# Nanobody recognition of a Streptomyces monooxygenase

An arginine near the end of a helix lay at the heart of the modelled nanobody site on the antibiotic biosynthesis monooxygenase of an unclassified Streptomyces. Around it, helices, strands and loops presented a mixture of charged, aliphatic and aromatic side chains. All structures here were predicted, and every verdict on binding was computed from their interfaces, with nothing measured.

Target sequence: MIIERATFRIRAGEDDAFQGSFREAVRVISDADGLRSVRLARGVEHPGTYLALLEWDSVDDHMRFRSSEYFETWAGLLRPHYAAAPDAEHYAVVVETHPSERHDA

Starting nanobody: EVQLVESGGGLVQPGGSLRLSCAASGGTISTYPMGWFRQAPGKEREFVAAILVSAGATAYADSVKGRFTISADNSKNTAYLQMNSLKPEDTAVYYCAKDDDWWRRDWGQGTLVTVSS

This is the structural model for those sequences.
């Protein structure tokens, strides 16, 4: 499993529009093979900064998305709101535990 | 701004091989995905292969897995697509693409590959 972390710095006054555009962008990519989840969080210390977390089954699935027309559409919906170039990094999950699910097992 | 120039297309018999090249200028190929797409007559453009050199990651369309290999040479700022065991279904214009730091995709002009006996 791969975690993609994307960081967005958003132009002042465009937070509601960006969040709306992000919801639309998620609909565009919802059928991407291997996409498990999408989460967008707003910075508490820096409210103009956003963090998107995407979970992928594999690096291959992420690479197919990143190179697809789905990505081009997704990026095009979000780009008008950027104050700076976005940044993304990828992490392989090496430890995973689910304390609440362990309680249920 | 990145400019992309494809080369290496041509006419080849079924079962043959070709190597496509994509030379990039005005940017580096190592830190953003670079890839190959193709468009056959009357069809939509489709993904073929992609590489992200900094992550050591590649991806392929199912239709080309095991036959095509994508690679890159950072010293020449060039990506390559080695196409083996070519079939008539592989006939298309092949396009190179690279994303920039604002995730905007730039496209080459295309190189024609024809697989015919």
């Amino acid at each position: 499993m791969i975690i993609e972390r994307a960081t967005f710095r958003i132009r002042a006054g465009e937070d509601d529009a960006f969040q709306g555009s992000f919801r639309e962008a998620v609909r565009v990519i919802s059928d991407a093979d291997g996409l498990r989840s999408v989460r967008l969080a707003r910075g508490v210390e820096h409210p103009g900064t956003y963090l998107a977390l995407l979970e992928w089954d594999s690096v291959d699935d992420h690479m197919r998305f990143r190179s697809s027309e789905y990505f081009e559409t997704w990026a095009g919906l979000l780009r008008p709101h950027y104050a700076a170039a976005p940044d993304a990094e990828h992490y392989a999950v090496v430890v995973e535990t689910h304390p609440s699910e362990r309680h249920d097992a | 701004e990145v400019q992309l120039v494809e080369s290496g297309g041509g006419l080849v018999q079924p079962g043959g091989s070709l190597r496509l090249s994509c030379a990039a200028s005005g940017g580096t190929i190592s830190t953003y995905p670079m890839g190959w797409f193709r468009q056959a007559p009357g069809k939509e453009r489709e993904f073929v292969a992609a590489i992200l050199v900094s992550a050591g990651a590649t991806a392929y369309a199912d239709s080309v897995k095991g036959r095509f290999t994508i690679s890159a040479d950072n010293s020449k700022n060039t990506a390559y697509l080695q196409m083996n065991s070519l079939k008539p279904e592989d006939t298309a214009v092949y396009y190179c693409a690279k994303d920039d730091d604002w995730w905007r995709r730039d496209w080459g002009q295309g190189t024609l590959v024809t697989v015919s006996s």

Both chains were numbered sequentially, without an antibody numbering scheme. That arginine was target R66. In the starting model, the nanobody's CDR1, CDR2 and framework lay along the target helix from V59 to S67, while CDR3 reached from R66 to an aromatic patch and the loop beyond R79. All replacements were in the nanobody, and each mutant was made from the running best and compared with it, beginning with the starting design.

1. L52->K, in CDR2, left the ranking about the same. Leucine had rested against target M63, and lysine did likewise. Its methylene chain probably supplied enough nonpolar surface to stand in for leucine. The running best kept L52.

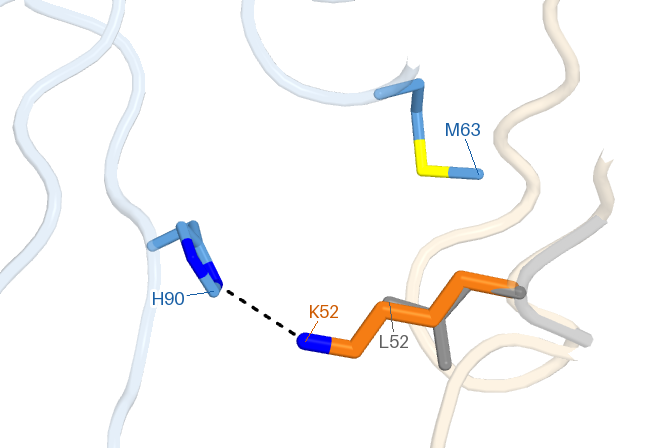
L52->K beside target M63 and H90, with the old side chain in gray, the new one in orange and target residues in blue. These views use one predicted model apiece and draw its polar contacts as dashes; the discussion ignores those that don't recur across predictions.

2. R105->V, in CDR3, was expected to be a far weaker binder. The arginine had hydrogen-bonded to the backbone of target R66, S67 and S68 and lain against S67 and E72, despite the nearby positive charge of R66. Valine is short and has no side-chain donors, so it could not have made those bonds. The model found no reliable placement for the mutant, which was dropped.

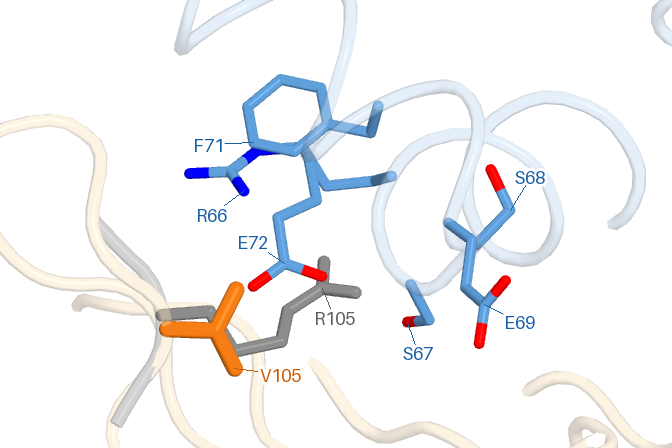
R105->V laid onto the earlier design's pose, with target R66, S67, S68 and E72.

3. R105->K also ranked far lower and was discarded. Lysine preserved the charge and much of the length, yet the complex could not be modelled with confidence. Positive charge alone therefore seemed insufficient. Arginine's flat guanidinium group can donate hydrogen bonds to neighbouring backbone carbonyls in a geometry that lysine's amino group reproduces poorly.

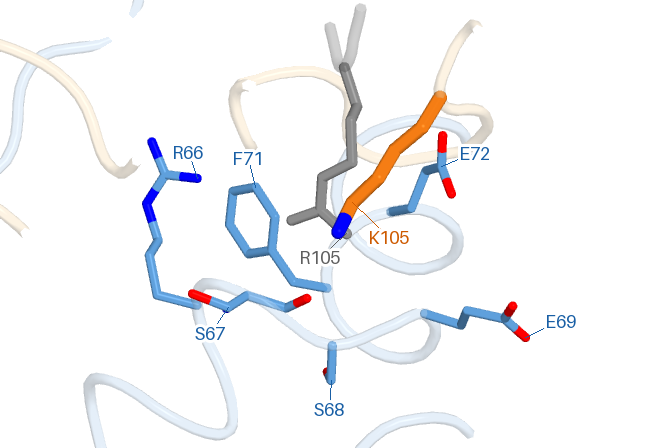
R105->K superimposed on the earlier design's pose, near target R66, S67, S68 and E72.

4. D99->S, in CDR3, was less likely to bind, by the model. The aspartate had touched target R66 and formed a salt bridge with it. Serine is polar but neutral, and the loss of that charge pairing plausibly explained why the mutant's pose became uncertain. D99 stayed.

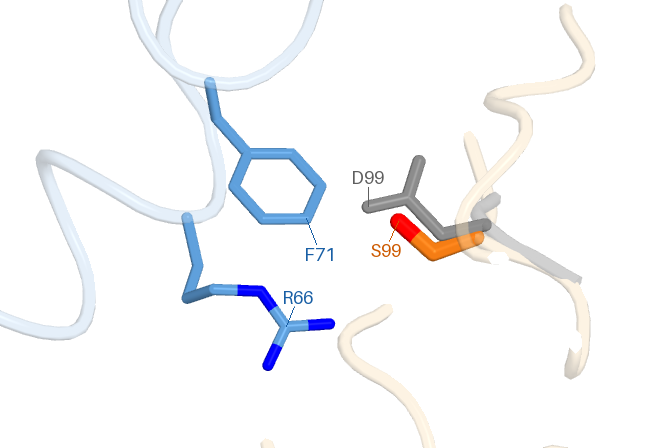
D99->S with target R66 and F71.

5. D99->K had a large negative predicted effect and was not kept. No dependable complex emerged. Where serine had only removed the partner of target R66, lysine would have set another positive charge beside it. The steeper fall was consistent with repulsion added to a lost salt bridge, although the longer side chain may also have fitted badly.

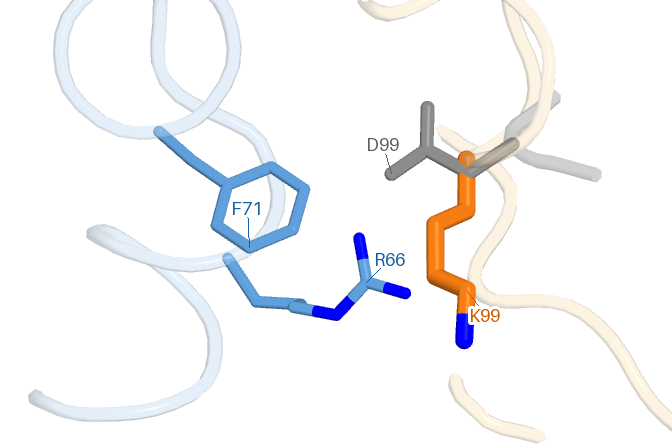
D99->K placed on the earlier design's pose, alongside target R66 and F71.

6. R104->K, in CDR3, had an essentially neutral predicted effect. The arginine had leaned on target R79, bringing like charges close, and lysine kept the contact without that close approach of charges. Elsewhere, nanobody W103 gained a contact with target D87, while nanobody D99 lost its packing against R66. Unlike its neighbour at 105, this position appeared not to need a guanidinium group. The running best retained R104.

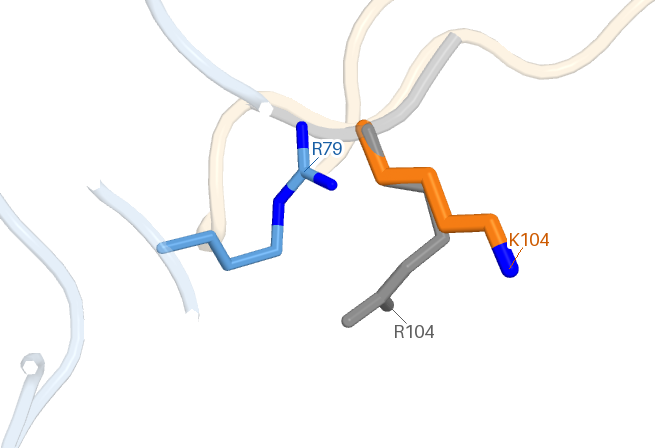
R104->K next to target R79.

7. P33->K, in CDR1, ranked lower. Proline had sat against target R66, whereas the lysine mutant had no trustworthy pose. As at position 99, a positive charge near R66 was a likely liability, though a change in loop shape could not be excluded. The replacement was abandoned.

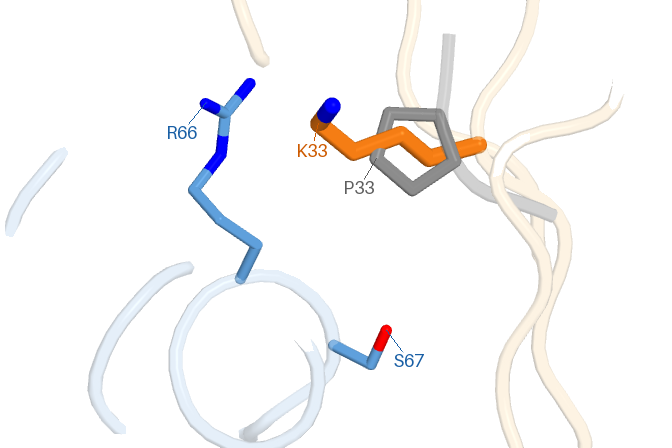
P33->K with target R66 and S67.

8. D99->Q + R105->L was far less likely to bind, by the model, and was rejected. Glutamine lacked the charge for a salt bridge with target R66, and leucine lacked the donors for the backbone from R66 to S68. The nanobody could not be placed convincingly. Both positions had been sensitive on their own, so the loss could not be assigned to either replacement.

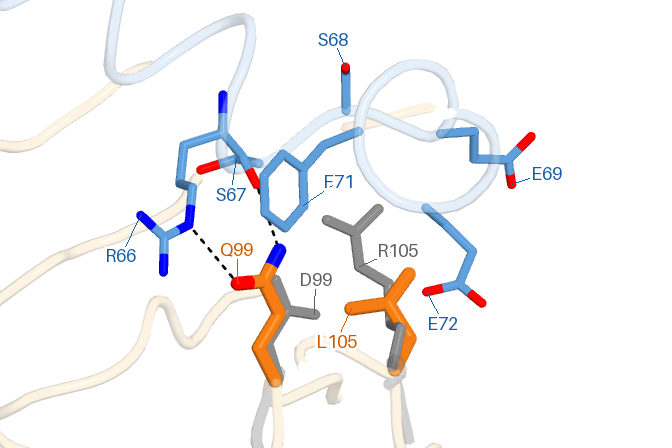
D99->Q + R105->L near target R66, S67, S68 and E72.

9. R105->S was expected to bind far more weakly, and arginine again stayed. The pose was once more unresolved. Serine can donate a hydrogen bond, but was probably too short to reach the target backbone. Taken with valine and lysine, it suggested that the position needed both the reach and the donor geometry of arginine.

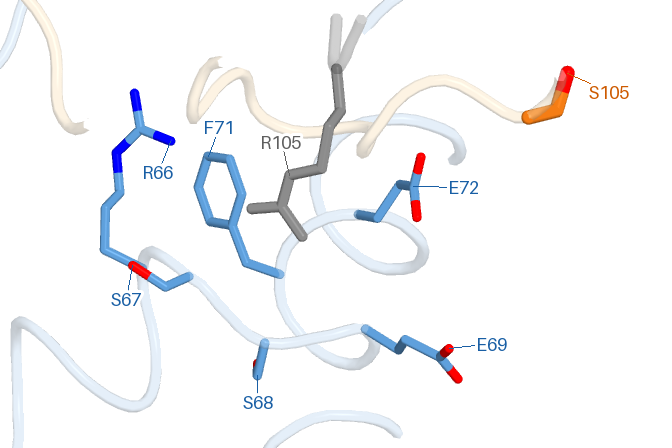
R105->S overlaid on the earlier design's pose, with target R66, S67, S68 and E72.

10. A57->Y + W102->D, in CDR2 and CDR3 respectively, ranked far lower. Alanine had touched target M63. Tryptophan had spread across target R79, Y82, A84 and A85, with a backbone hydrogen bond to R79. The mutant gave no credible arrangement and was set aside. A small carboxylate was a poor substitute for that broad nonpolar cover, but tyrosine might also have crowded the helix, and neither replacement was tried alone.

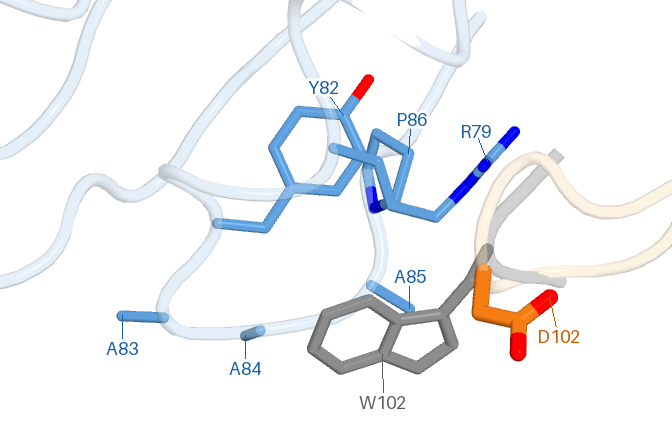
W102->D laid onto the earlier design's pose, among target R79, Y82, A84 and A85.

11. P33->F was expected to be a stronger binder and became the running best. Where proline had met only target R66, phenylalanine lay against both R66 and S67. An aromatic ring offers a broad, uncharged face that suits an arginine, which may explain the contrast with lysine here. Nanobody R105 also gained a salt bridge with target E72 while losing its hydrogen bond to the S68 backbone, and nanobody A59 lost contact with target R64. The benefit may thus have included a small resettling of the interface.

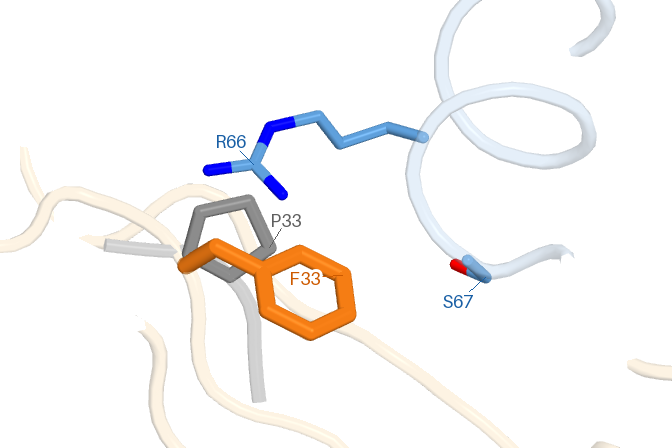
P33->F beside target R66 and S67.

12. W103->D, in CDR3, had a strongly negative predicted effect. The indole had nestled among target F8, F71, W74, P86, D87 and A88. Aspartate retained only the P86 contact and the backbone hydrogen bond to R79, although it added a salt bridge to R79. Nanobody W102 lost its hold on R79, A57 shifted from target M63 to V59, and F33 and D101 picked up contacts with target M63 and A88, respectively. The new charge pair apparently could not repay the emptying of an aromatic pocket, and W103 was retained.

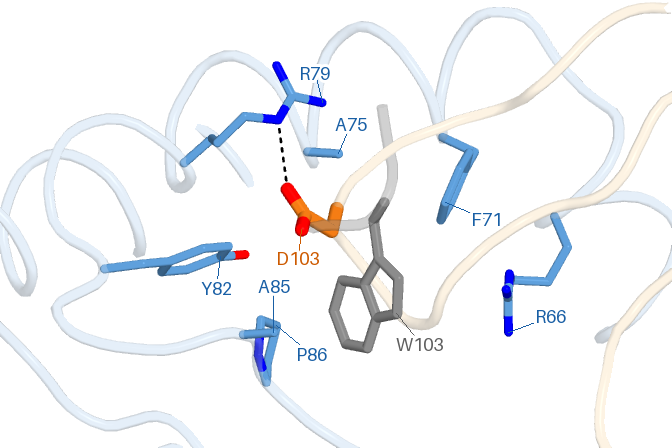
W103->D with target F71, R79 and P86 among the surrounding residues.

13. F33->Y + T58->I ranked higher, and both replacements passed into the running best. Tyrosine preserved the ring contacts with target R66 and S67 and added a hydrogen bond to S67. In CDR2, threonine had only grazed target D60 and M63, and isoleucine merely brushed D60. The new hydrogen bond was the more visible explanation, but no mutant separated the two contributions.

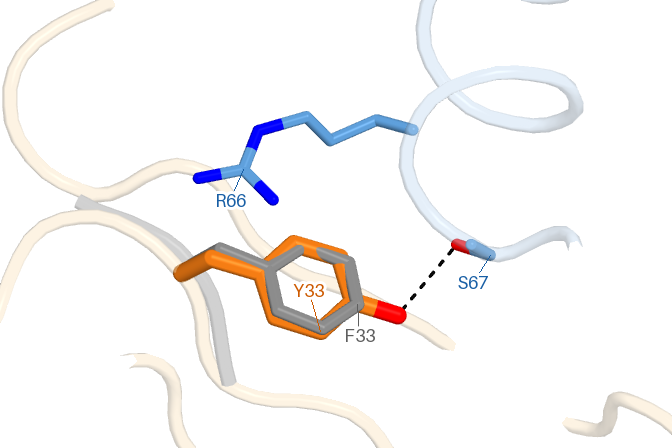
F33->Y with target R66 and S67.

14. D101->E, in CDR3, was about as likely to bind as the running best, by the model. Both acids touched target A85, and neither formed a salt bridge with the target. The extra methylene seemed to find nothing useful at this edge of the site, so D101 remained.

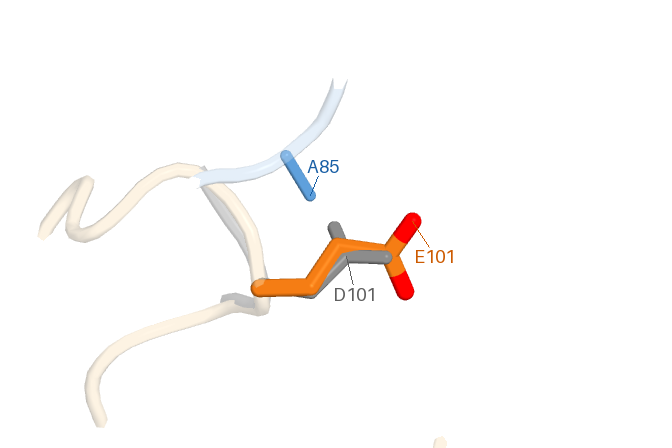
D101->E next to target A85.

15. A57->L had a positive predicted effect and was carried forward. Alanine had reached only target M63, whereas leucine also met V59 and H90. The larger aliphatic side chain probably filled space between the helix and the adjoining strand, covering nonpolar surface that a methyl group had left open.

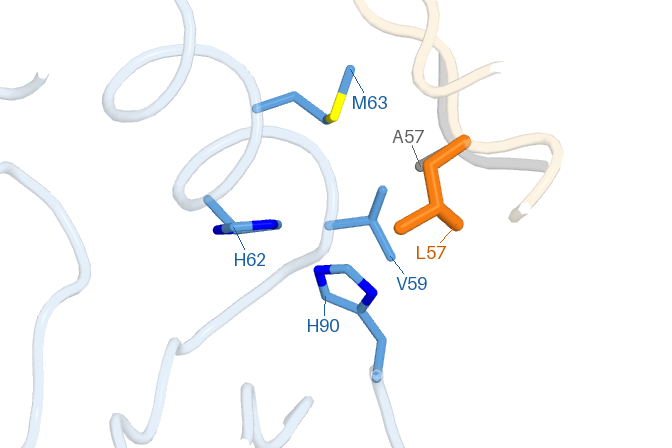
A57->L among target V59, H62, M63 and H90.

16. L57->N + D101->T was expected to be a weaker binder and was not adopted. Asparagine still touched target V59 and M63 but lost H90, and it brought a polar amide to a largely nonpolar patch. Threonine, like the aspartate before it, only skimmed target A85 and P86. The contacts pointed toward position 57, although an effect of removing the charge at 101 could not be ruled out.

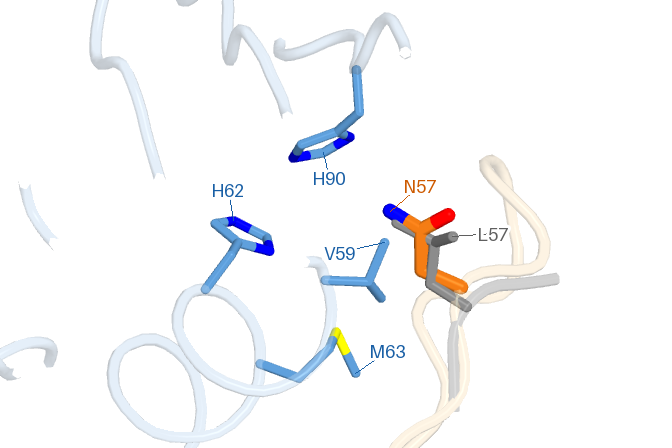
L57->N among target V59, H62, M63 and H90.

The best design overall was mutant 15, which differed from the start by P33->Y + A57->L + T58->I. It ranked far higher than the starting nanobody, and its interface was predicted with confidence.

Final nanobody: EVQLVESGGGLVQPGGSLRLSCAASGGTISTYYMGWFRQAPGKEREFVAAILVSAGLIAYADSVKGRFTISADNSKNTAYLQMNSLKPEDTAVYYCAKDDDWWRRDWGQGTLVTVSS

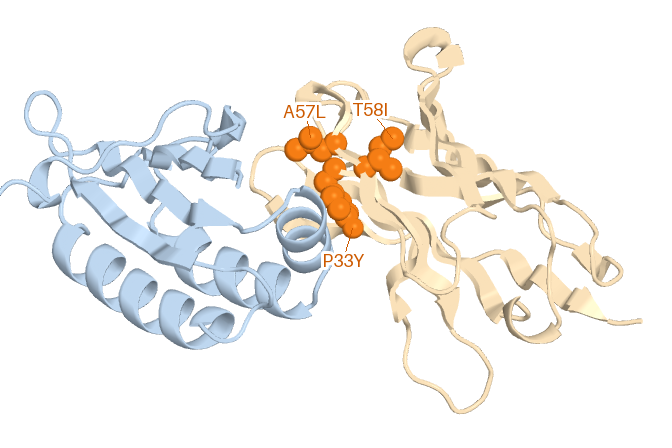
The final complex, with the target in pale blue, the nanobody in pale orange and the side chains that differ from the start as orange spheres.

For this target, the predictions favored a CDR3 with arginine at 105 to bond to the backbone of target R66 and S67 and pair with E72, an acid at 99 opposite R66, and tryptophan at 103 in the pocket lined by F8, F71 and W74. Tryptophan at 102, covering target R79 and the following loop, also appeared worth keeping, though it was never replaced alone. Along the helix, they favored an aromatic ring at 33 against R66 and S67, and leucine at 57 against V59, M63 and H90. Framework contacts from F37 and F47 to target S67, and from Y60 and D62 to target R64, persisted but went untested. Positions 52, 101 and 104 tolerated the single replacements tried, without predicted gain. The changes to avoid were a positive charge at 33 or 99, loss of the acid at 99, any substitute for R105, even lysine, and the exchange of buried aromatic surface at 103 for a salt bridge.